The starting design was an 88-residue minibinder that laid its sheet against the strands of LptA, a lipopolysaccharide export protein from Rhodobacterales.

Target sequence: MLRRYLTAVLLLFAAPASAQTNIDLGGISADPNAPVEVTADNLNVDQETGSAVFSGNVVIGQGDLRLSAPQVQVTYSDATGDITRLQASGGVTFATPTEAAEAAEADYDLVAGTLTMTGDVLLTQGASALSAERMVVNLDTGTAQMTGRVRTVFRQDGNN

Starting design: DKLREKLSKIIEEEARKIKEVLEKRGVDPDIPVKEEVEVEGQKFILELFLLKEVKDFYIYMLVARNIEKGKIEGVKVFKVKKPKKKHQ

In silico complex, binder last:
């Protein structure tokens, strides 16, 4: 009785306000100390804030991770000159070789090794998808925690 | 990939050279003339941007723009010691 099963377990309980879902991102962990690679059309510098803002088809790479957005603000360490934070906006796509996610915004804290995605988050793993208001990825462990109206969407093999 | 690794190494080395020149000569923080480099058959213009002036340092970003594609494909942030004023 394959059908009763997916509906009863996941869809019925997708709405608890306190629900959290931990997801293994296929064991891929990015080294937060790996070089940060940037592709973009433009760079603007706001010297009042010391902010560097990349715009136009921005792609951030670090190891196997790719983060794409129309705009990314870069924060750096005054002490070392290293990039320490990347704040992406305007519709963000995150990808590893095995997972992809979409959200309105992302905040990559390279010091903490965490990537926070917010705003209509959709995570896909193979044929399965999860939606939430927020997702925090721990790049040291390769795991993600989704919170806020977490819902599961399956793409059944019978529908292929 | 090989292009990105080689480009990253070249940008780091050029940033180091720029830092050494600016610190040794004590020149104004004017940006050096753009430098063209070739990596894996692709030509890049290196551009230097002043991000911020803090008490004892200038903070710069060196970017590599692919000439044919017109896209930024490499970056490096580094700091440069301010020259002391020769006063008194």

All structures and outcomes here were computed by structure prediction, and none was measured.

The binder's fourth strand paired with the target through a backbone hydrogen bond from Ile72 to the target's Ala40. Binder residues Leu51, Ile59, Met61, Ile72, Val75 and Val77 covered a hydrophobic surface made of the target's Val38, Leu43, Val45, Phe54 and Tyr76. Binder Arg4, Lys52 and Lys71 formed salt bridges with the target's Glu37, Asp78 and Asp41, respectively. Each candidate carried swaps in the binder and was compared with the working design, the best one so far.

The first candidate changed lysine 71 to arginine on the fourth strand, where the lysine paired with the target's Asp41. Predicted binding improved, and the swap was kept. Arg71 retained the salt bridge, lay against the target's Thr39 and Ala40, and hydrogen-bonded to Thr39 and the backbone of Gly56 and Asn57. Its broad guanidinium group probably reached more partners at once than lysine's single amine could.

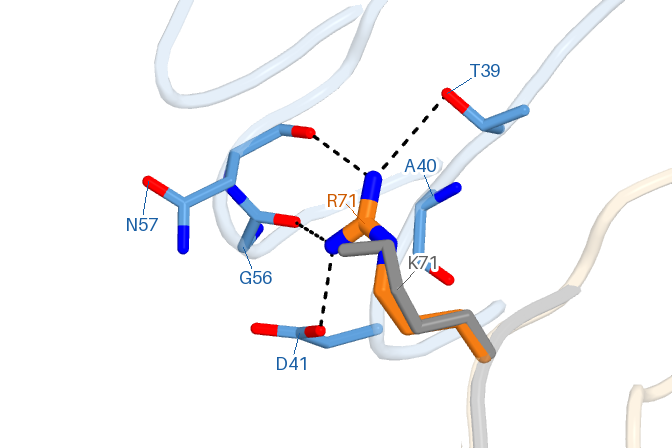
Lysine 71 to arginine beside the target's Thr39, Asp41, Gly56 and Asn57, with the old side chain gray, the new one orange and the target blue. These views use one predicted model apiece and draw its polar contacts as dashes; the discussion ignores those that don't recur across predictions.

On the third strand, arginine 65 to isoleucine replaced a residue that hydrogen-bonded to the backbone of the target's Asp41. This candidate was predicted to bind far more weakly than the working design. Ile65 made no lasting contact with the target, presumably because a short hydrocarbon could neither reach that backbone nor bond to it.

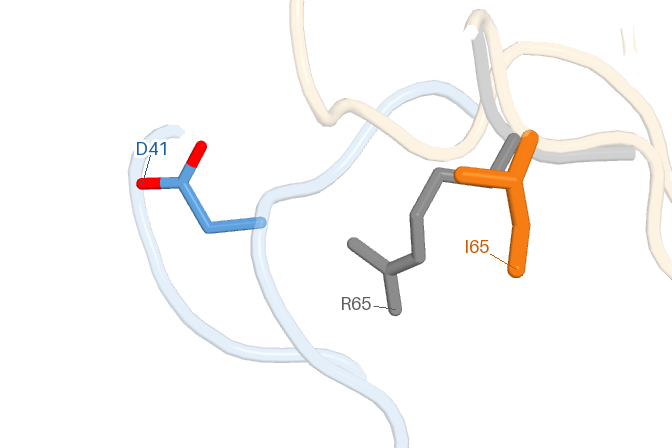
Arginine 65 to isoleucine near the target's Asp41.

Leucine 50 to proline came together with isoleucine 72 to valine. Leu50, on the second strand, made a backbone hydrogen bond to the target's Gln47, while Ile72 rested on the target's Asn42, Leu43 and Phe54. The pair fell far short of the working design in predicted binding. Both positions kept their backbone bonds, and Pro50 leaned on Gln47, but Val72 lost the side-chain packing. The smaller valine, strain from a proline in a strand, or both could have been responsible.

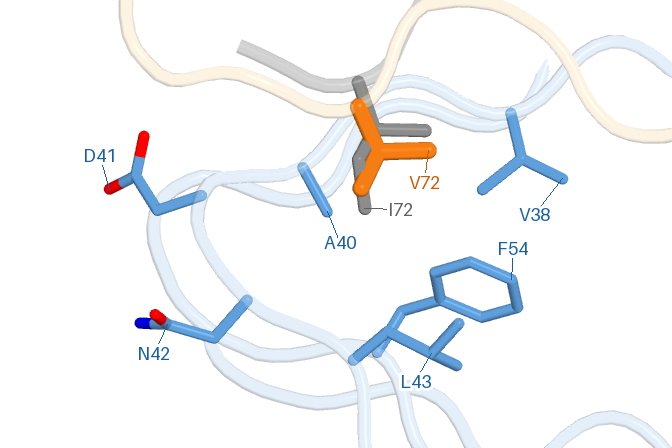
Isoleucine 72 to valine among the target's Ala40, Asn42, Leu43 and Phe54.

Arginine 71 to serine shortened the side chain that spanned the target's Thr39, Asp41, Gly56 and Asn57. The modeled complex was greatly destabilized. Ser71 only grazed the target's Ala40 and Asp41, so being polar was apparently not enough without length and charge.

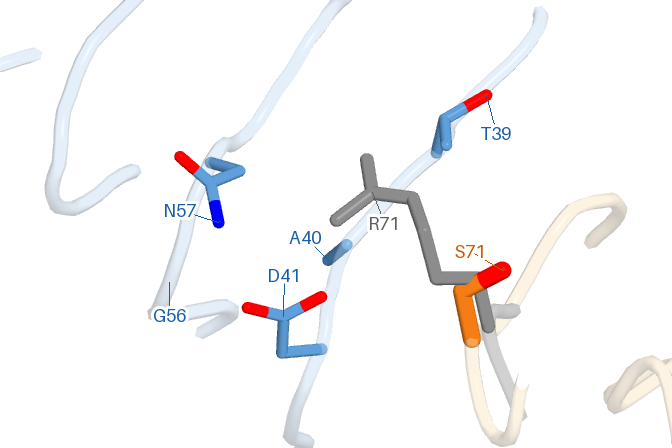
Arginine 71 to serine near the target's Thr39, Ala40 and Asp41.

The next candidate combined phenylalanine 49 to isoleucine with lysine 79 to arginine. Phe49, on the second strand, sat on the target's Leu43 and Val45. Lys79, on the fourth, touched the target's Ala79 and Thr80 and hydrogen-bonded to the Ala79 backbone. The candidate was a stronger predicted binder, and both swaps were carried forward. Ile49 only brushed its neighbors, Arg79 repeated the lysine's contacts, and binder Val77 settled against the target's Tyr76. These shifts did not clearly explain the gain or assign it to either swap.

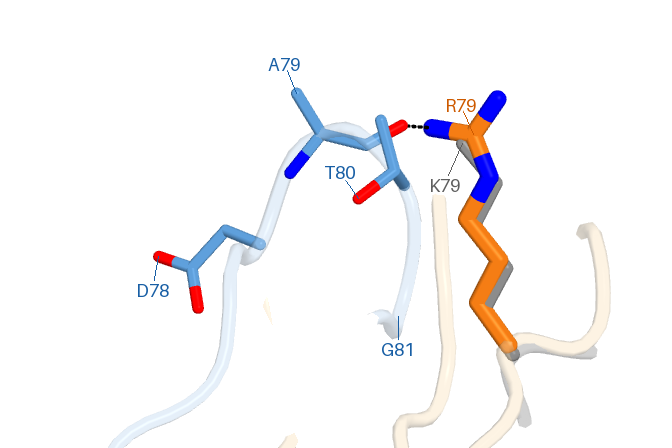
Lysine 79 to arginine beside the target's Ala79 and Thr80.

Isoleucine 49 to valine was then paired with arginine 71 to tyrosine, altering both the light touch on the target's Leu43 and Val45 and the polar network around its Asp41. The predicted interaction lost strength. Val49 just reached Val45, and Tyr71 lay on the target's Thr39 without a salt bridge or hydrogen bonds. Losing those bonds was a plausible cause, though the valine may have contributed.

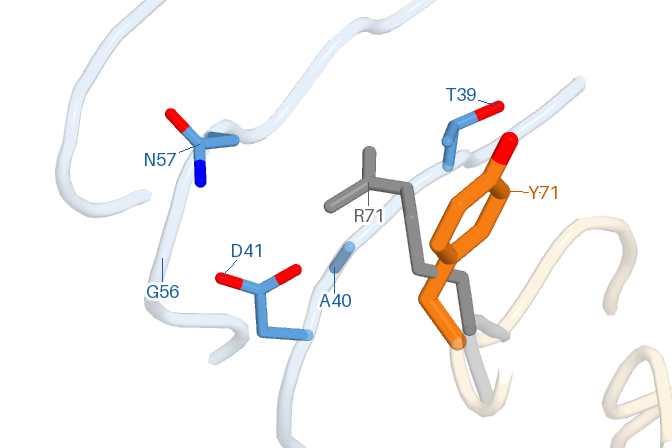
Arginine 71 to tyrosine near the target's Thr39 and Asp41.

Phenylalanine 78 to tryptophan enlarged a fourth-strand residue that skimmed the target's Gly81. Predicted binding stayed about the same, and the working design stood. Trp78 found no stable partner on the target, suggesting that the extra ring area lay outside the interface.

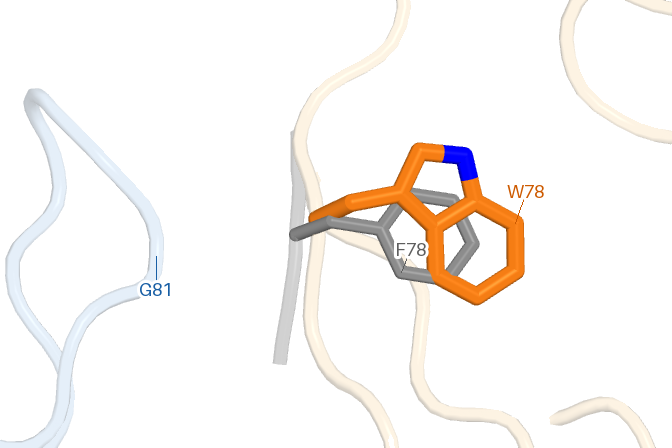
Phenylalanine 78 to tryptophan near the target's Gly81.

Next door, arginine 79 to leucine replaced the residue that touched the target's Ala79 and Thr80 and bonded to the Ala79 backbone. The two designs were predicted to bind about equally, so the arginine stayed. Leu79 kept the packing without the hydrogen bond, implying that neither that bond nor the charge was essential here.

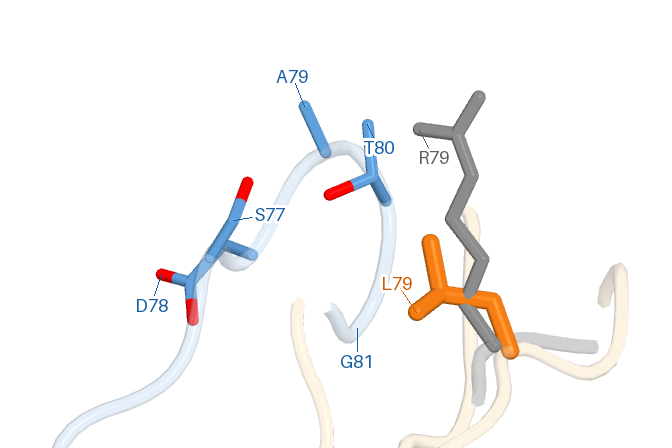
Arginine 79 to leucine against the target's loop from Asp78 to Gly81.

Another candidate joined isoleucine 59 to leucine with arginine 71 to glutamate. Ile59, on the third strand, rested on the target's Tyr76, and Arg71 held the network around its Asp41. Predicted binding trailed the working design by a wide margin. Leu59 made only glancing contacts, while Glu71 lost the network and put a negative charge beside Asp41. Repulsion and looser packing may both have mattered.

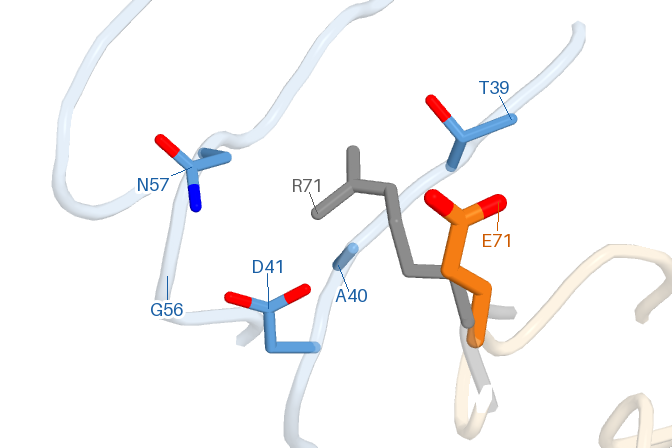
Arginine 71 to glutamate near the target's Thr39, Asp41 and Asn57.

In the first helix, arginine 25 to asparagine changed a residue with no regular target contact. The modeled complex was essentially unaffected, and the swap was not kept. Asn25 also stayed clear of the target, which probably explained the indifference.

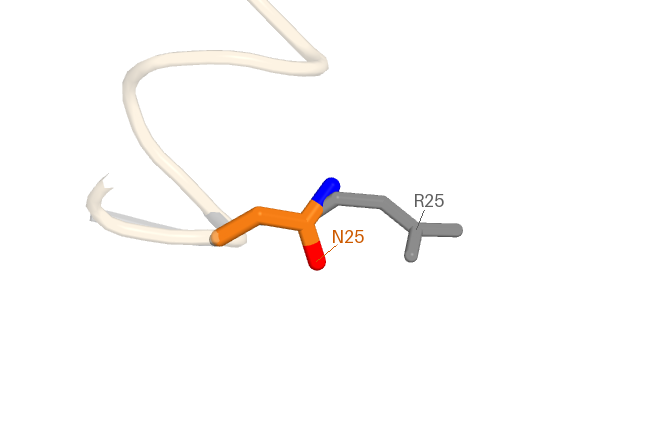
Arginine 25 to asparagine, with no target residue close enough to draw.

Aspartate 1 to valine, at a chain end that grazed the target's Arg66, was tried with arginine 71 to glutamate, in the network around the target's Asp41. The candidate was a much weaker predicted binder. Val1 had no persistent contact, and Glu71 touched the target's Thr39 but again faced the like charge of Asp41. Glutamate was never tested alone, but its presence in two such large losses made it the likelier cause.

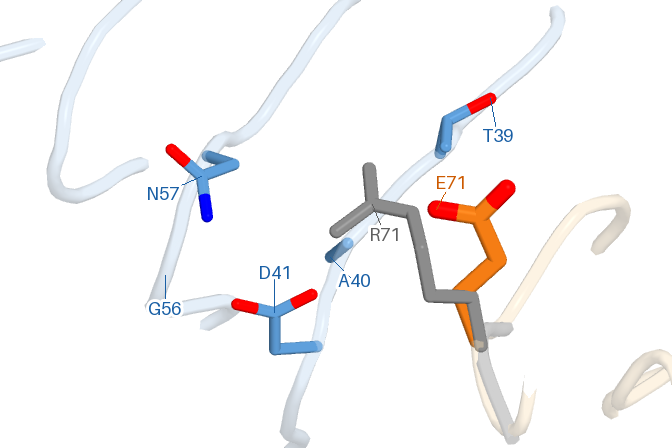
Arginine 71 to glutamate beside the target's Thr39, Ala40 and Asp41.

Valine 33 to isoleucine added a carbon to a first-strand residue that did not engage the target. The predicted interaction kept roughly its strength, and the valine remained. Ile33 did not engage the target either, so the added bulk likely had nothing there to act on.

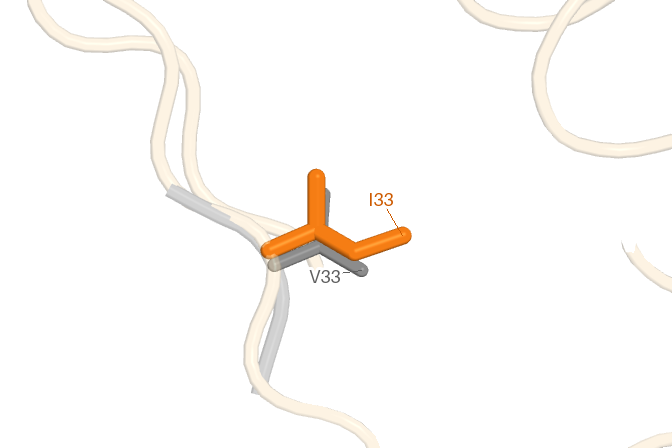
Valine 33 to isoleucine, with no target residue within drawing range.

On the second strand, lysine 52 to isoleucine replaced a residue that lay against the target's Gly50 and formed a salt bridge with its Asp78. Predicted binding deteriorated. Ile52 nestled against the target's Thr49, Gly50 and Tyr76, but this packing apparently could not make up for the lost charge pair.

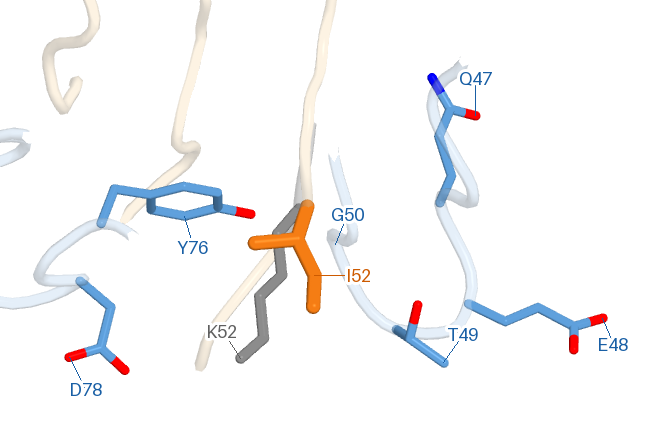
Lysine 52 to isoleucine among the target's Thr49, Gly50, Tyr76 and Asp78.

Valine 77 to isoleucine lengthened a fourth-strand side chain seated among the target's Tyr76, Gly81 and Ile83. This candidate was predicted to bind more tightly and became the working design. Ile77 touched the same residues. Its extra carbon probably filled the space more snugly while preserving the branched shape that suits a strand.

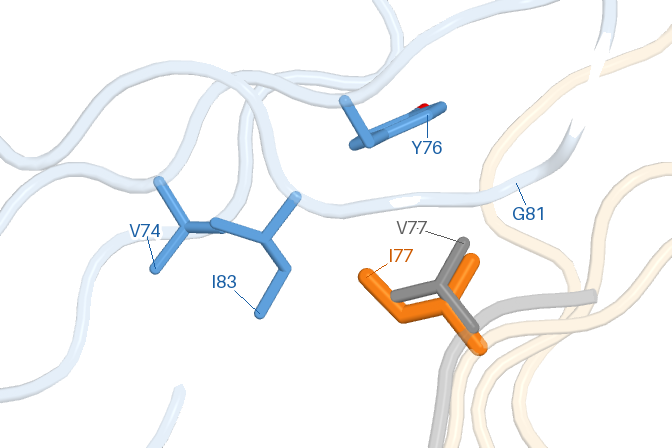
Valine 77 to isoleucine among the target's Val74, Tyr76, Gly81 and Ile83.

Isoleucine 77 to tyrosine put a ring in the same spot, against the target's Tyr76, Gly81 and Ile83. Predicted binding fell far below that of the working design. Tyr77 kept those neighbors, but binder Lys52 slipped off the target's Tyr76 and binder Ile59 off its Asp78. The site seemed to have room for one more carbon than valine, but not for an aromatic ring.

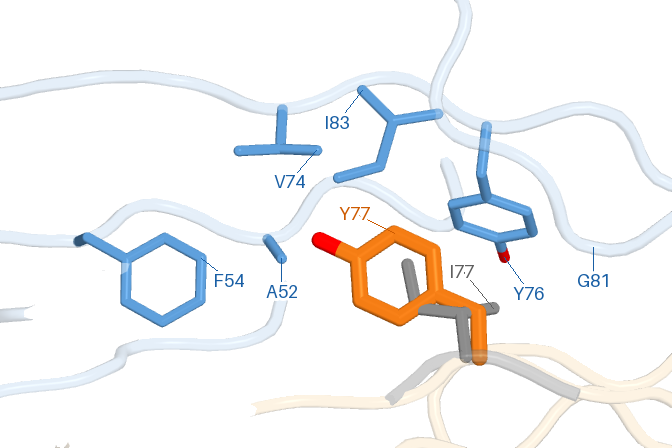
Isoleucine 77 to tyrosine near the target's Phe54, Tyr76, Gly81 and Ile83.

Leucine 51 to phenylalanine enlarged a second-strand residue resting on the target's Val45 and Tyr76. The modeled complex was sharply destabilized. Phe51 additionally touched the target's Gly50, Ser51 and Ala52, yet binder Lys52, Ile59 and Met61 lost their packing against the target's Gly50, Asp78 and Phe54, respectively. The ring probably won its own contacts by displacing its neighbors.

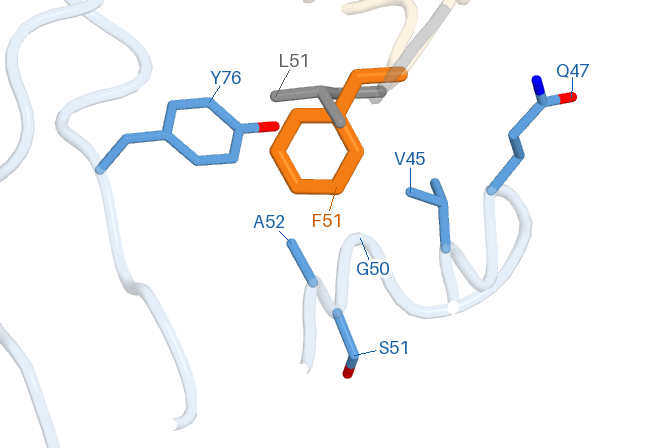
Leucine 51 to phenylalanine among the target's Val45, Gly50, Ala52 and Tyr76.

Isoleucine 49 to tyrosine was combined with glutamate 73 to leucine. Ile49 lightly touched the target's Leu43 and Val45, and Glu73, on the fourth strand, lay on its Thr39. The candidate was a weaker predicted binder than the working design. Tyr49 pressed more fully on Leu43 and Val45, and Leu73 still met Thr39, so the contacts did not explain the loss or single out either swap.

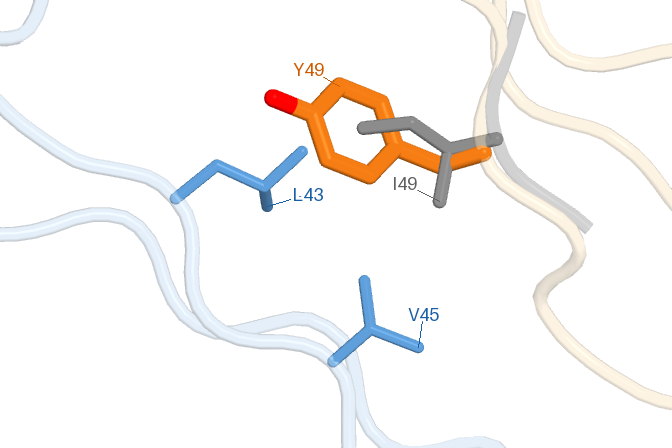
Isoleucine 49 to tyrosine beside the target's Leu43 and Val45.

Valine 54 to glutamate accompanied arginine 71 to lysine. Val54, on the second strand, leaned on the target's Asp78, while Arg71 bridged its Thr39, Asp41, Gly56 and Asn57. The predicted interaction weakened. Glu54 set a negative charge near Asp78, and Lys71 kept only the salt bridge to Asp41. Lysine had already compared unfavorably with arginine here, and repulsion may have added to the cost.

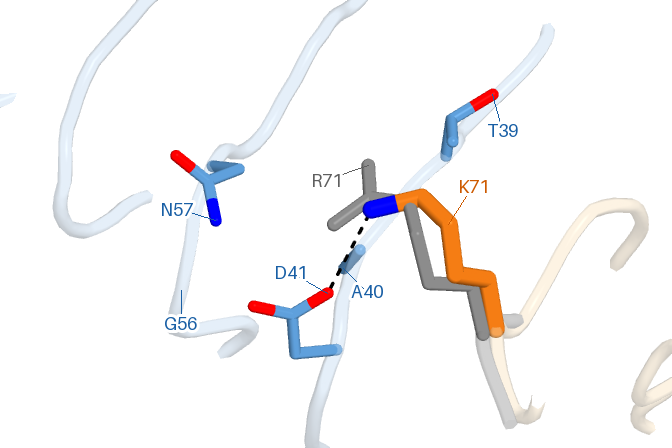
Arginine 71 to lysine near the target's Thr39, Asp41, Gly56 and Asn57.

The best design overall carried phenylalanine 49 to isoleucine, lysine 71 to arginine, valine 77 to isoleucine and lysine 79 to arginine. It was predicted to bind far better than the starting design, with a confidently modeled interface.

Final design: DKLREKLSKIIEEEARKIKEVLEKRGVDPDIPVKEEVEVEGQKFILELILLKEVKDFYIYMLVARNIEKGRIEGVKIFRVKKPKKKHQ

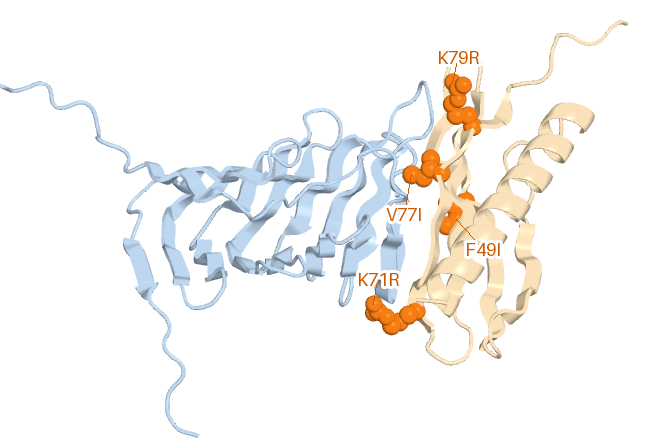
The whole final complex, with the target pale blue, the binder pale orange and the side chains that differ from the start as orange spheres.

The predictions favored a binder with a closely fitted hydrophobic center and positive side chains facing the target's acidic residues. Around the target's Asp41, they favored arginine at binder position 71, which also reached Thr39 and the backbone of Gly56 and Asn57, and arginine at 65 for its backbone hydrogen bond. Opposite the target's Asp78, lysine at 52 was preferred to isoleucine.

In the center, the predictions favored medium-sized aliphatic side chains, with leucine at binder position 51 and isoleucine at 77 flanking the target's Tyr76. Binder Ile59, Met61, Ile72 and Val75 completed that surface, although none was varied alone. Binder positions 25, 33, 78 and 79 tolerated the single swaps tried, and the preference at 49 remained unresolved. The predictions argued against aromatic rings at binder positions 51 and 77, against short side chains at 65 and 71 and, less directly, against negative charges facing the target's Asp41 or Asp78.